# Refining a minibinder against a Leptospira DUF4325 protein

The starting design is a 78-residue minibinder that lays its β-sheet and neighboring loops against a DUF4325 domain-containing protein from Leptospira. The target sequence may represent just one domain.

Target: MTFKIFDHIGKSGLDSDKAVRFINEVVVPNSITSEEKIVLDFFGIHNVNSSFVNALFLNLFVKFGSEIVSNRLKVINCRSNIADIVEAGIDYSFERSKELIAT

Starting design: QLFDENGNYLIFLLVKREEEDDDYPSYSFKLVTIPIKGKSEEEIRKSLEKLYEEAEKKKARVGPKGYTVEKILEEISQ

Structure prediction before any mutation:
């Protein structure tokens, strides 16, 4: 299932609370009972900060677990100016989720 | 969790899809498991080296940025 982030967030992802709500209220309810890919579509997103991106992906990893996210997650349409921040957020969230789940 | 239910080490391959326009990269993730139980360090090292060779052919990255065969071996040995 494809989730267009722009439809929920608009052009700028700067508020980590909005990221948390998007995952918990939109992505999880529509994906928790499915085996389909979880496609996060960044089309139309011009700017993000680390707080938003980290909150977005960490909550995804926490809700689904690293195994499910690694199998089902796709990220598409990241503008080049945000690509490194998005990639770093995924890496951070994978590392952080291992600590939270392992204990 | 570092390991799955069967004791296999868990990691991912990050694959960037090639696009005509570099402004919109596409990412995908593939779960990878490495059997550990009953394996020597040298056997595990060979498995990891093969994974890195396969990733290079697919232009993929193994796990988070900066991960190496040695870093993974250190994690497993803890």
């Amino acid at each position: 299932m494809t989730f267009k982030i722009f439809d929920h967030i608009g052009k700028s992802g700067l508020d980590s609370d909005k990221a948390v709500r998007f995952i918990n209220e939109v992505v999880v309810p529509n994906s928790i009972t499915s085996e389909e890919k979880i496609v996060l579509d960044f089309f139309g997103i011009h700017n993000v900060n680390s707080s938003f991106v980290n909150a977005l992906f960490l909550n995804l990893f926490v809700k689904f677990g690293s195994e499910i996210v690694s199998n089902r997650l796709k990220v598409i349409n990241c503008r080049s100016n945000i690509a490194d921040i998005v990639e770093a957020g995924i890496d951070y969230s994978f590392e952080r989720s291992k600590e939270l789940i392992a204990t | 969790q570092l390991f799955d239910e069967n004791g296999n080490y868990l990691i991912f391959l990050l694959v960037k899809r090639e696009e005509e326009d570099d402004d919109y990269p596409s990412y995908s993730f593939k779960l990878v498991t490495i059997p550990i139980k009953g394996k020597s360090e040298e056997e595990i090292r060979k498995s990891l080296e093969k994974l890195y060779e396969e990733a290079e052919k697919k232009k993929a990255r193994v796990g988070p940025k900066g991960y190496t065969v040695e870093k993974i071996l250190e994690e497993i040995s803890q």

The binder's second strand runs along the edge of the target's sheet, with backbone hydrogen bonds from binder Asp23, Pro25 and Tyr27 to target Ser80, Asn77 and Val75. Its first and third strands and the loop around Pro64 face the target helix bearing Glu87, Asp91 and Phe94. Every structure and every effect on binding here comes from computation, and none is measured.

Each design is made from, and compared with, the best design so far. Replacements always refer to the binder.

## 1. Phe12Trp/Leu14Gly

What happens when one first-strand side chain grows and another disappears?

Result: The design is a far poorer predicted binder and is set aside. Phe12 originally rests on target Phe94 and Leu14 on target Glu87, but the variant has no reliable pose. Crowding by tryptophan or loosening by glycine could be responsible.

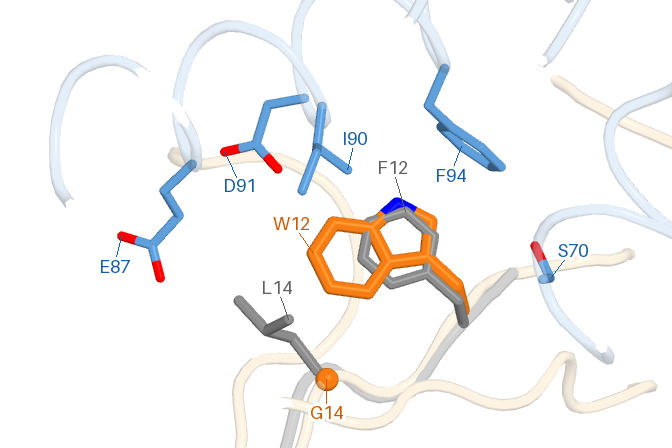
Phe12Trp/Leu14Gly is laid onto the earlier pose near target Glu87, Ile90 and Phe94, with old side chains gray, new ones orange and target residues blue. Throughout, dashed lines are the polar contacts of just the one model drawn; some don't hold up in repeat predictions, and the text doesn't count them.

## 2. Glu5Lys

Does reversing a charge in the first loop matter?

Result: The replacement is predicted to be harmless but brings no gain, so it is not kept. Neither side chain touches the target consistently, which probably explains the indifference.

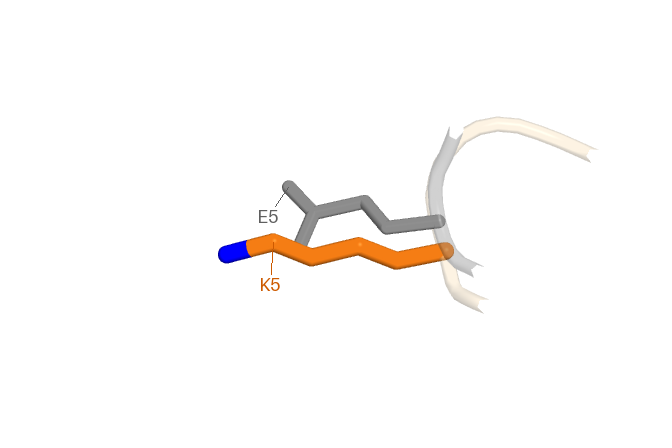
Glu5Lys is shown with no target residue close enough to draw.

## 3. Pro64Gly

How does a flexible residue compare with proline after the third strand?

Result: Computed binding goes down sharply, and proline stays. Pro64 lies against target Asp91, Phe94 and Glu95, whereas the glycine design has no dependable placement. The ring likely supplies both contact surface and loop stiffness.

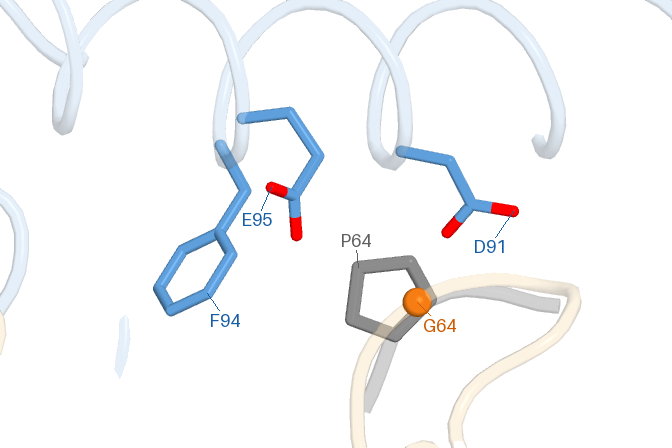
Pro64Gly is shown beside target Asp91, Phe94 and Glu95.

## 4. Gln1Met/Tyr24His/Phe29Glu

What follows from a new first residue and polar substitutes for two aromatics?

Result: The combination is computed to be unfavorable and is dropped. The binder docks differently, with Met1 pairing its backbone with target Leu73 and Val75. His24 loses tyrosine's contacts with target Phe43, Asn77 and Arg79. Position 29 leaves target Ser70, Leu73 and Ile90, and its glutamate lands near target Asp84 and Glu87, where repulsion is plausible.

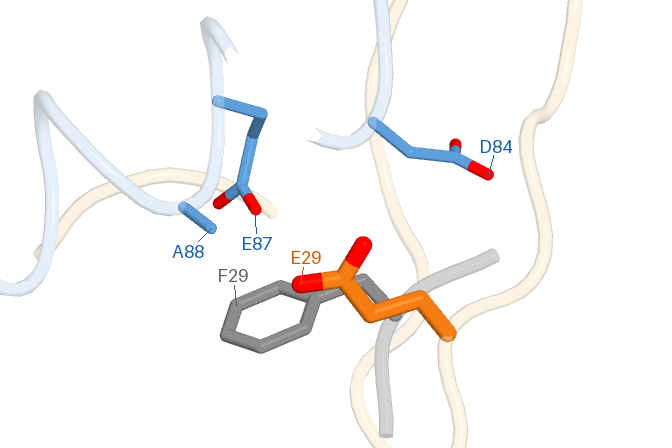
Phe29Glu is shown near target Asp84 and Glu87, with the old binder laid onto the new pose.

## 5. Gly63Ser

What does a small hydroxyl side chain do in the third strand?

Result: This is a better predicted binder and becomes the best design so far. Glycine makes no lasting contact, while serine hydrogen-bonds to target Asp91, the likely source of the gain. Binder Phe12 also reaches target Phe61 and Ser70, although Leu31 and Pro64 give up some contacts.

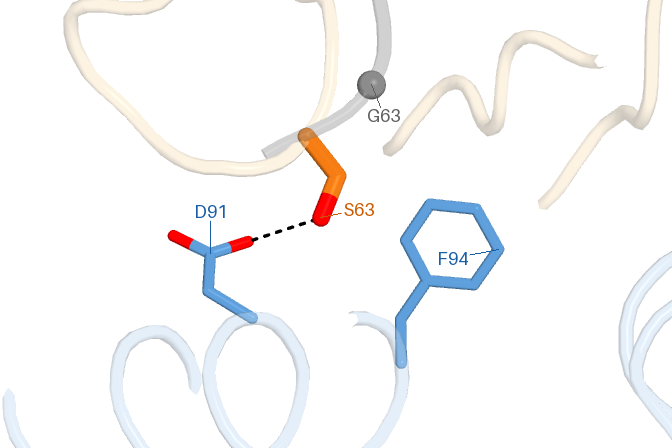
Gly63Ser is shown with target Asp91 and Phe94.

## 6. Leu31Pro/Pro64Val

What if proline enters the second strand and leaves the loop at 64?

Result: The pair is predicted to be harmful and is not kept. Pro31 adds target Ser70 and Asn71 to leucine's contact with Glu67, but Val64 loses target Asp91 and only grazes Glu95. The result fits a need for Pro64, though proline may also disturb the strand.

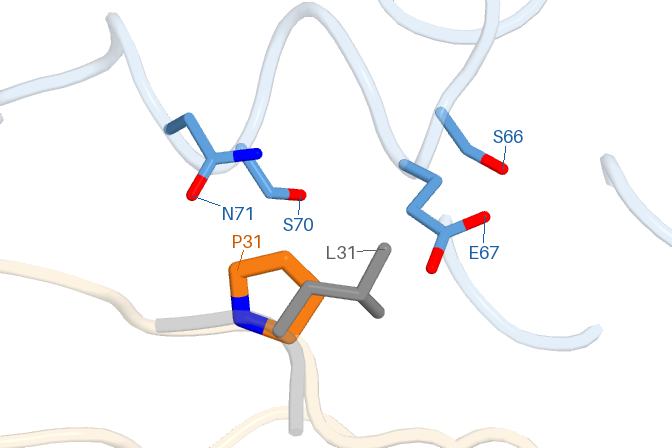
Leu31Pro is shown with target Ser66, Glu67, Ser70 and Asn71.

## 7. Phe29Leu/Glu56Arg

How does a smaller hydrophobe at 29 fare alongside a charge reversal in the first helix?

Result: Computed binding falls steeply, so both are discarded. Leu29 keeps target Ser70 and Leu73 and gains Val69, but misses Val75 and Ile90. Position 56 stays clear of the target, making the lost ring the likelier cause, though it is not tested alone.

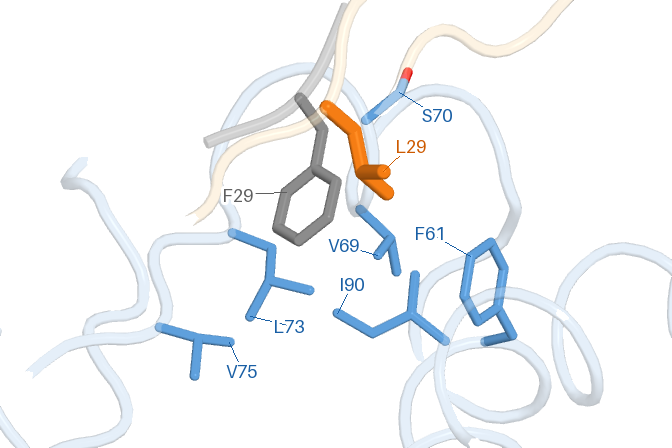
Phe29Leu is shown among target Val69, Ser70, Leu73, Val75 and Ile90.

## 8. Ser63Asn

Are two hydrogen-bonding side chains interchangeable opposite target Asp91?

Result: Asparagine is computed to be strongly unfavorable, and serine stays. The serine's bond to Asp91 gives way to a model with no trustworthy pose. The site may be too tight for the larger amide.

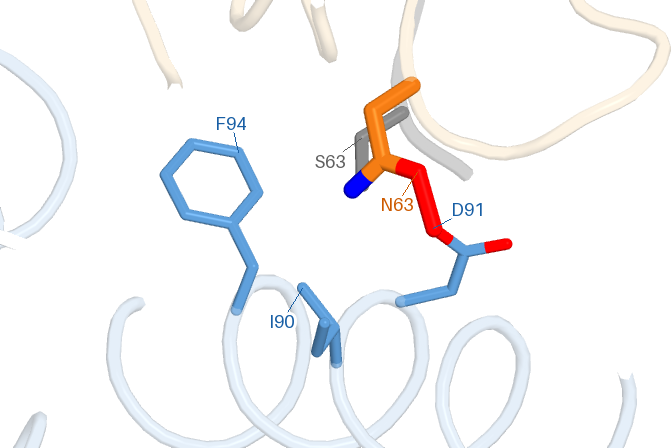
Ser63Asn is shown near target Ile90, Asp91 and Phe94.

## 9. Phe12His/Tyr27Glu

What is the effect of making an aromatic position more polar in each of the first two strands?

Result: The design is a much poorer predicted binder and is dropped. His12 retains target Phe94 but loses Phe61 and Ser70. Position 27 gives up tyrosine's packing on target Val75, Cys78 and Glu87, and its backbone now pairs with Cys78 instead of Val75. The pose shifts, bringing binder Asp4 and Glu5 near the like-charged target Glu67.

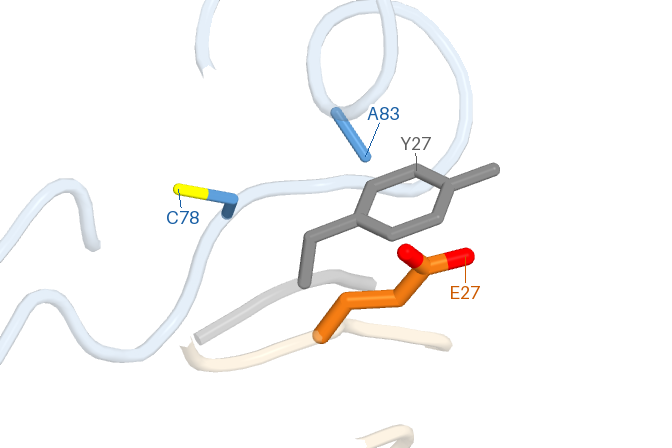
Tyr27Glu is shown by target Cys78 and Ala83, with the old binder laid onto the new pose.

## 10. Gln1Ser/Arg61Leu/Ser63Ala

What comes of serine at the N-terminus and two nonpolar residues in the third strand?

Result: Together they are predicted to be very harmful, and none is kept. Ser1 makes backbone hydrogen bonds to target Glu95 and Lys98. However, Leu61 cannot form arginine's salt bridges with target Glu87 and Asp91, and Ala63 touches Asp91 without serine's hydrogen bond. Leaving these acids short of partners probably accounts for the drop.

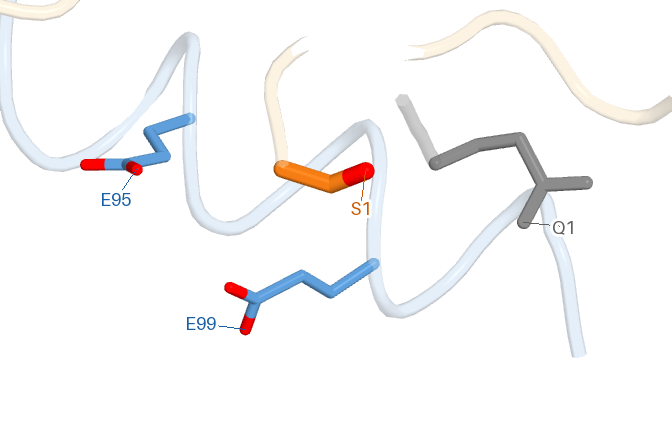
Gln1Ser is shown near target Glu95 and Glu99, with the old binder laid onto the new pose.

## 11. Asp23Glu/Phe29Trp

How does the design respond to larger versions of an acid and an aromatic?

Result: Computed binding goes down heavily, and the pair is discarded. Beforehand, Asp23 bonds to the backbone of target Ser80, and Phe29 sits among target Ser70, Leu73, Val75 and Ile90. Afterward no pose is convincing. Tryptophan may overfill that patch, but a contribution from Glu23 cannot be excluded.

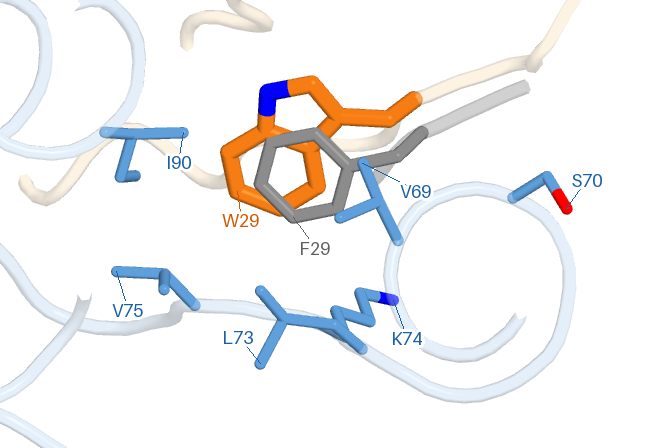
Phe29Trp is shown with target Ser70, Leu73, Val75 and Ile90.

## 12. Phe12Leu/Leu31Phe

What happens when a phenylalanine and a leucine trade places?

Result: The swap is computed to be highly unfavorable and is not adopted. Leu12 holds target Phe94 but loses Phe61 and Ser70, while Phe31 keeps target Glu67 and adds Phe94. The new ring apparently does not make up for the old one, or brings a cost of its own.

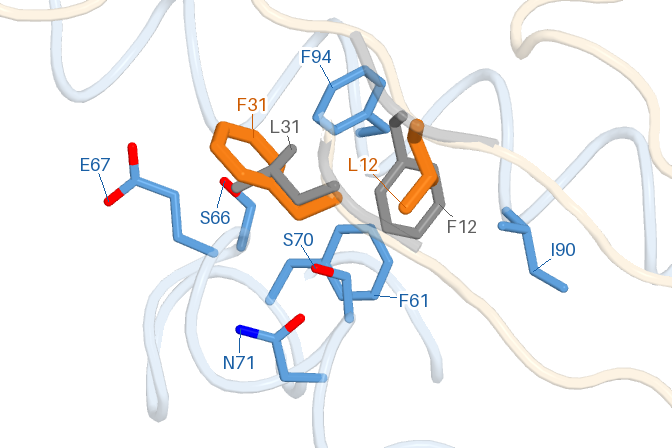
Phe12Leu/Leu31Phe is shown with target Phe61, Glu67, Ser70 and Phe94.

## 13. Gln1Ser/Ile11Gln

How does the N-terminal serine fare with a polar residue in the first strand?

Result: The pair is predicted to be helpful, giving a new best design so far. Ser1 again bonds to target Glu95 and Lys98, and Gln11 makes a backbone hydrogen bond to Lys98 where isoleucine had no stable contact. Binder Leu13 meets target Phe94 and Glu5 reaches target Ile101, while Phe12 leaves target Phe61 and Ser70. The gain cannot be assigned to either replacement alone.

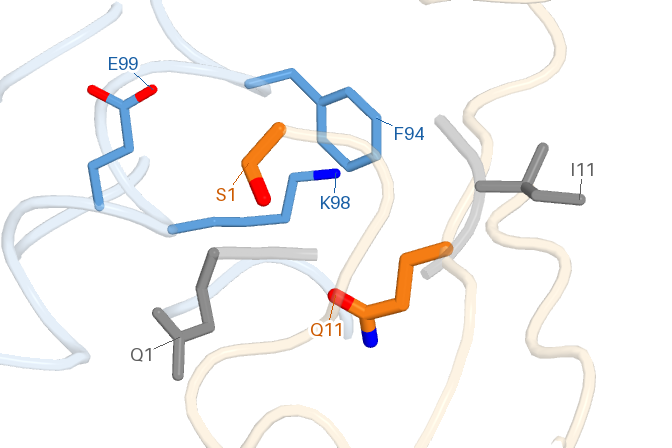
Gln1Ser/Ile11Gln is shown near target Phe94, Lys98 and Glu99, with the old binder laid onto the new pose.

## 14. Thr33Arg/Tyr52Phe/Arg61Lys

What results from adding one basic residue, shortening another and removing a hydroxyl from the first helix?

Result: Computed binding goes up, and all three are carried forward. Arg33 forms a salt bridge with target Glu67, where threonine had no regular partner. Lys61 keeps the bridge to target Glu87 but loses the one to Asp91, and position 52 remains off the interface. The new charge pair is a plausible, though unisolated, cause.

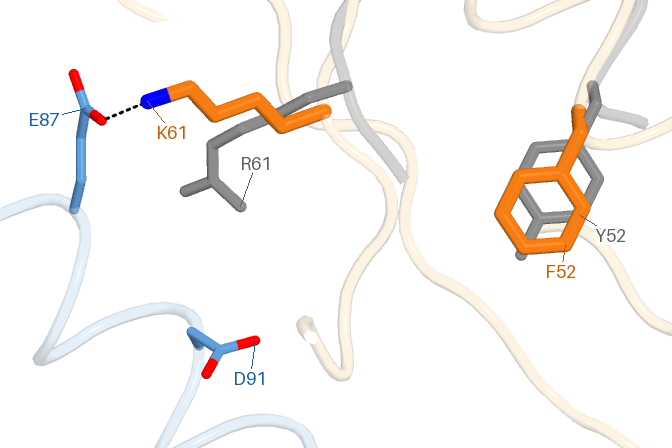
Arg61Lys and Tyr52Phe are shown with target Glu87 and Asp91.

## 15. Lys65Tyr

Does an aromatic side chain change matters in the loop beside target Asp91?

Result: Tyrosine is predicted to be about neutral, so lysine stays. Both residues touch Asp91 and bond to it through their backbone. Tyrosine adds a hydrogen bond to the backbone of target Glu87, showing that an extra contact need not improve the prediction.

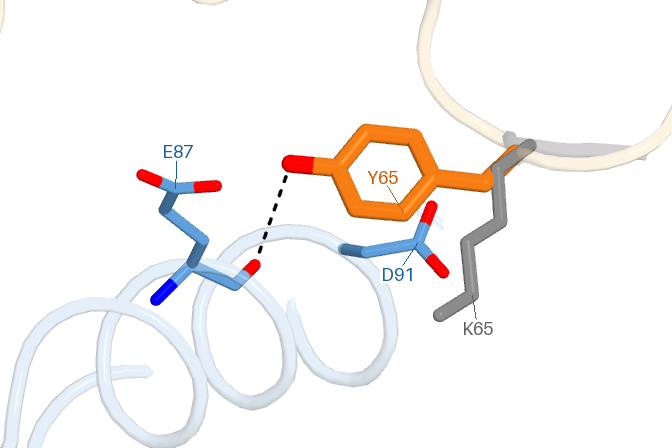
Lys65Tyr is shown with target Glu87 and Asp91.

## 16. Tyr24Leu/Phe29Pro

What do leucine and proline do in place of two rings along the target's sheet edge?

Result: This is a far poorer predicted binder and is set aside. Tyr24 had covered target Asn77 and Arg79, and Phe29 the patch around target Leu73, but the variant finds no reliable pose. Besides the lost rings, proline's lack of a backbone NH may weaken the second strand.

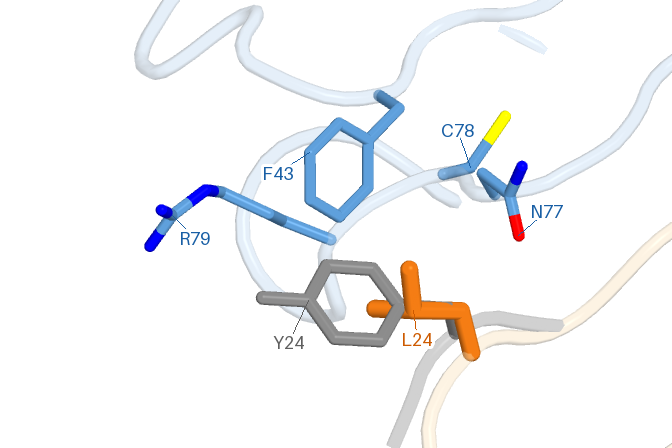
Tyr24Leu is shown with target Phe43, Asn77, Cys78 and Arg79.

## 17. Asp22Pro/Tyr27Phe

What is the effect of a loop proline together with removing the hydroxyl at 27?

Result: The pair is computed to be favorable and becomes the best design so far. Phe27 loses tyrosine's hydrogen bond to target Glu87, but keeps its other contacts and adds target Ala83 and Val86. Pro22 only brushes target Ser80, while binder Arg17 gains a salt bridge with target Asp84. Closer nonpolar packing, a stiffer loop or both may be responsible.

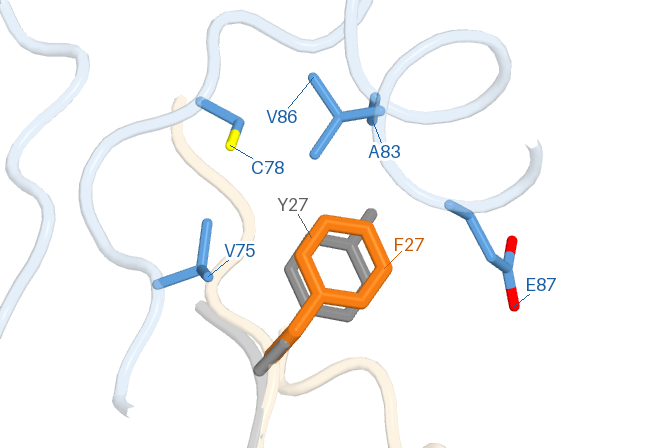
Tyr27Phe is shown among target Val75, Cys78, Ala83, Val86 and Glu87.

## 18. Val15Met/Asp23Ser/Tyr24Val

How does a longer first-strand side chain combine with two smaller loop residues?

Result: Computed binding goes down, and the set is dropped. Met15 rests on target Glu87 and Ile90, which valine only skims. However, Ser23 loses the backbone bond to target Ser80, and Val24 keeps target Asn77 but not Phe43 or Arg79. The loop's losses seem to outweigh the added packing.

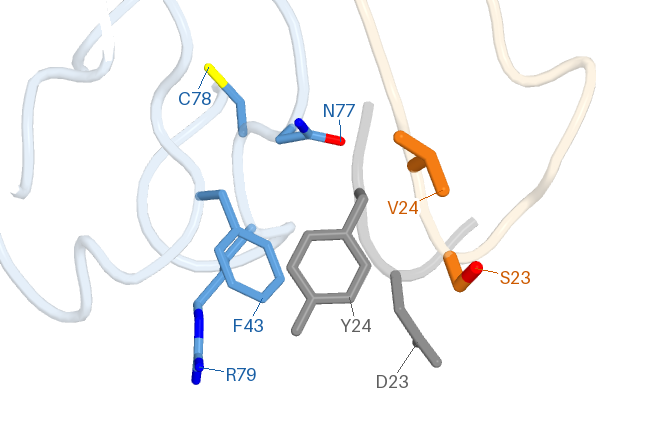
Tyr24Val and Asp23Ser are shown near target Phe43, Asn77 and Arg79.

## 19. Phe12Ile

Does the shape of residue 12 matter now that it only grazes target Phe94?

Result: Isoleucine is predicted to be harmful, and phenylalanine stays. Both touch Phe94 only lightly, so their own contacts do not explain the difference. Binder Gln11, Pro25 and Ser63 each lose an interaction, suggesting that the ring supports the binding face indirectly.

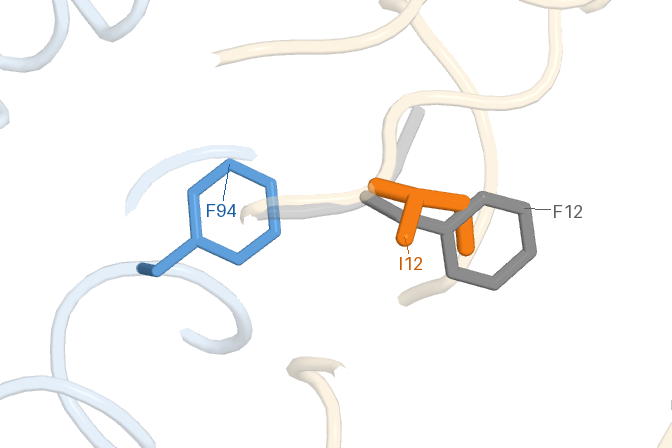
Phe12Ile is shown beside target Phe94.

## The final design

Design 17 is the best overall. It is a far better predicted binder than the start, with a confidently modelled interface, and carries Gln1Ser/Ile11Gln/Asp22Pro/Tyr27Phe/Thr33Arg/Tyr52Phe/Arg61Lys/Gly63Ser.

Final design: SLFDENGNYLQFLLVKREEEDPDYPSFSFKLVRIPIKGKSEEEIRKSLEKLFEEAEKKKAKVSPKGYTVEKILEEISQ

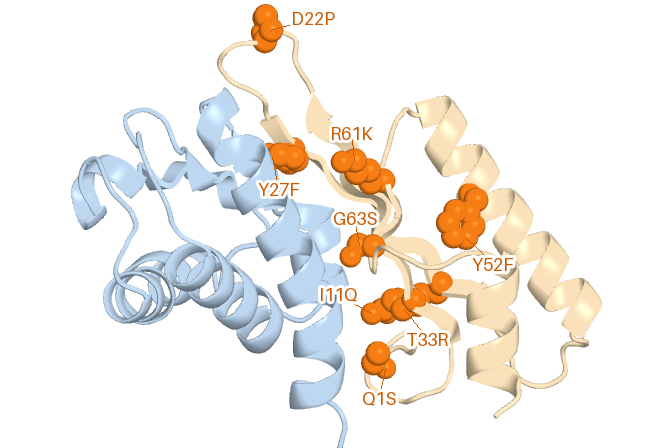
The final complex is shown with the target pale blue, the binder pale orange and side chains that differ from the start as orange spheres.

## What this target wants from a binder

The predictions favor backbone pairing along target Val75 to Ser80, supplied by binder positions 23, 25 and 27 and flanked by aromatic rings. Binder Tyr24 covers target Phe43, Asn77 and Arg79, Phe27 lies among target Val75, Ala83 and Val86, and Phe29 meets target Leu73 and Ile90. Every design altering 24 or 29 scores lower, though always with other replacements present.

They also favor polar partners for the target's acids: basic residues at binder positions 17, 33 and 61 for target Asp84, Glu67 and Glu87, and a small hydroxyl at 63 for target Asp91. Binder Ser1 and Gln11 add backbone hydrogen bonds around target Lys98.

The clearest single-replacement evidence supports binder Ser63, Pro64 and Phe12. The predictions argue against a bulkier residue at 63, glycine at 64 and loss of the ring at 12, and, less directly, against acids at 27 or 29 and nonpolar residues facing the target's acidic helix from 61 and 63.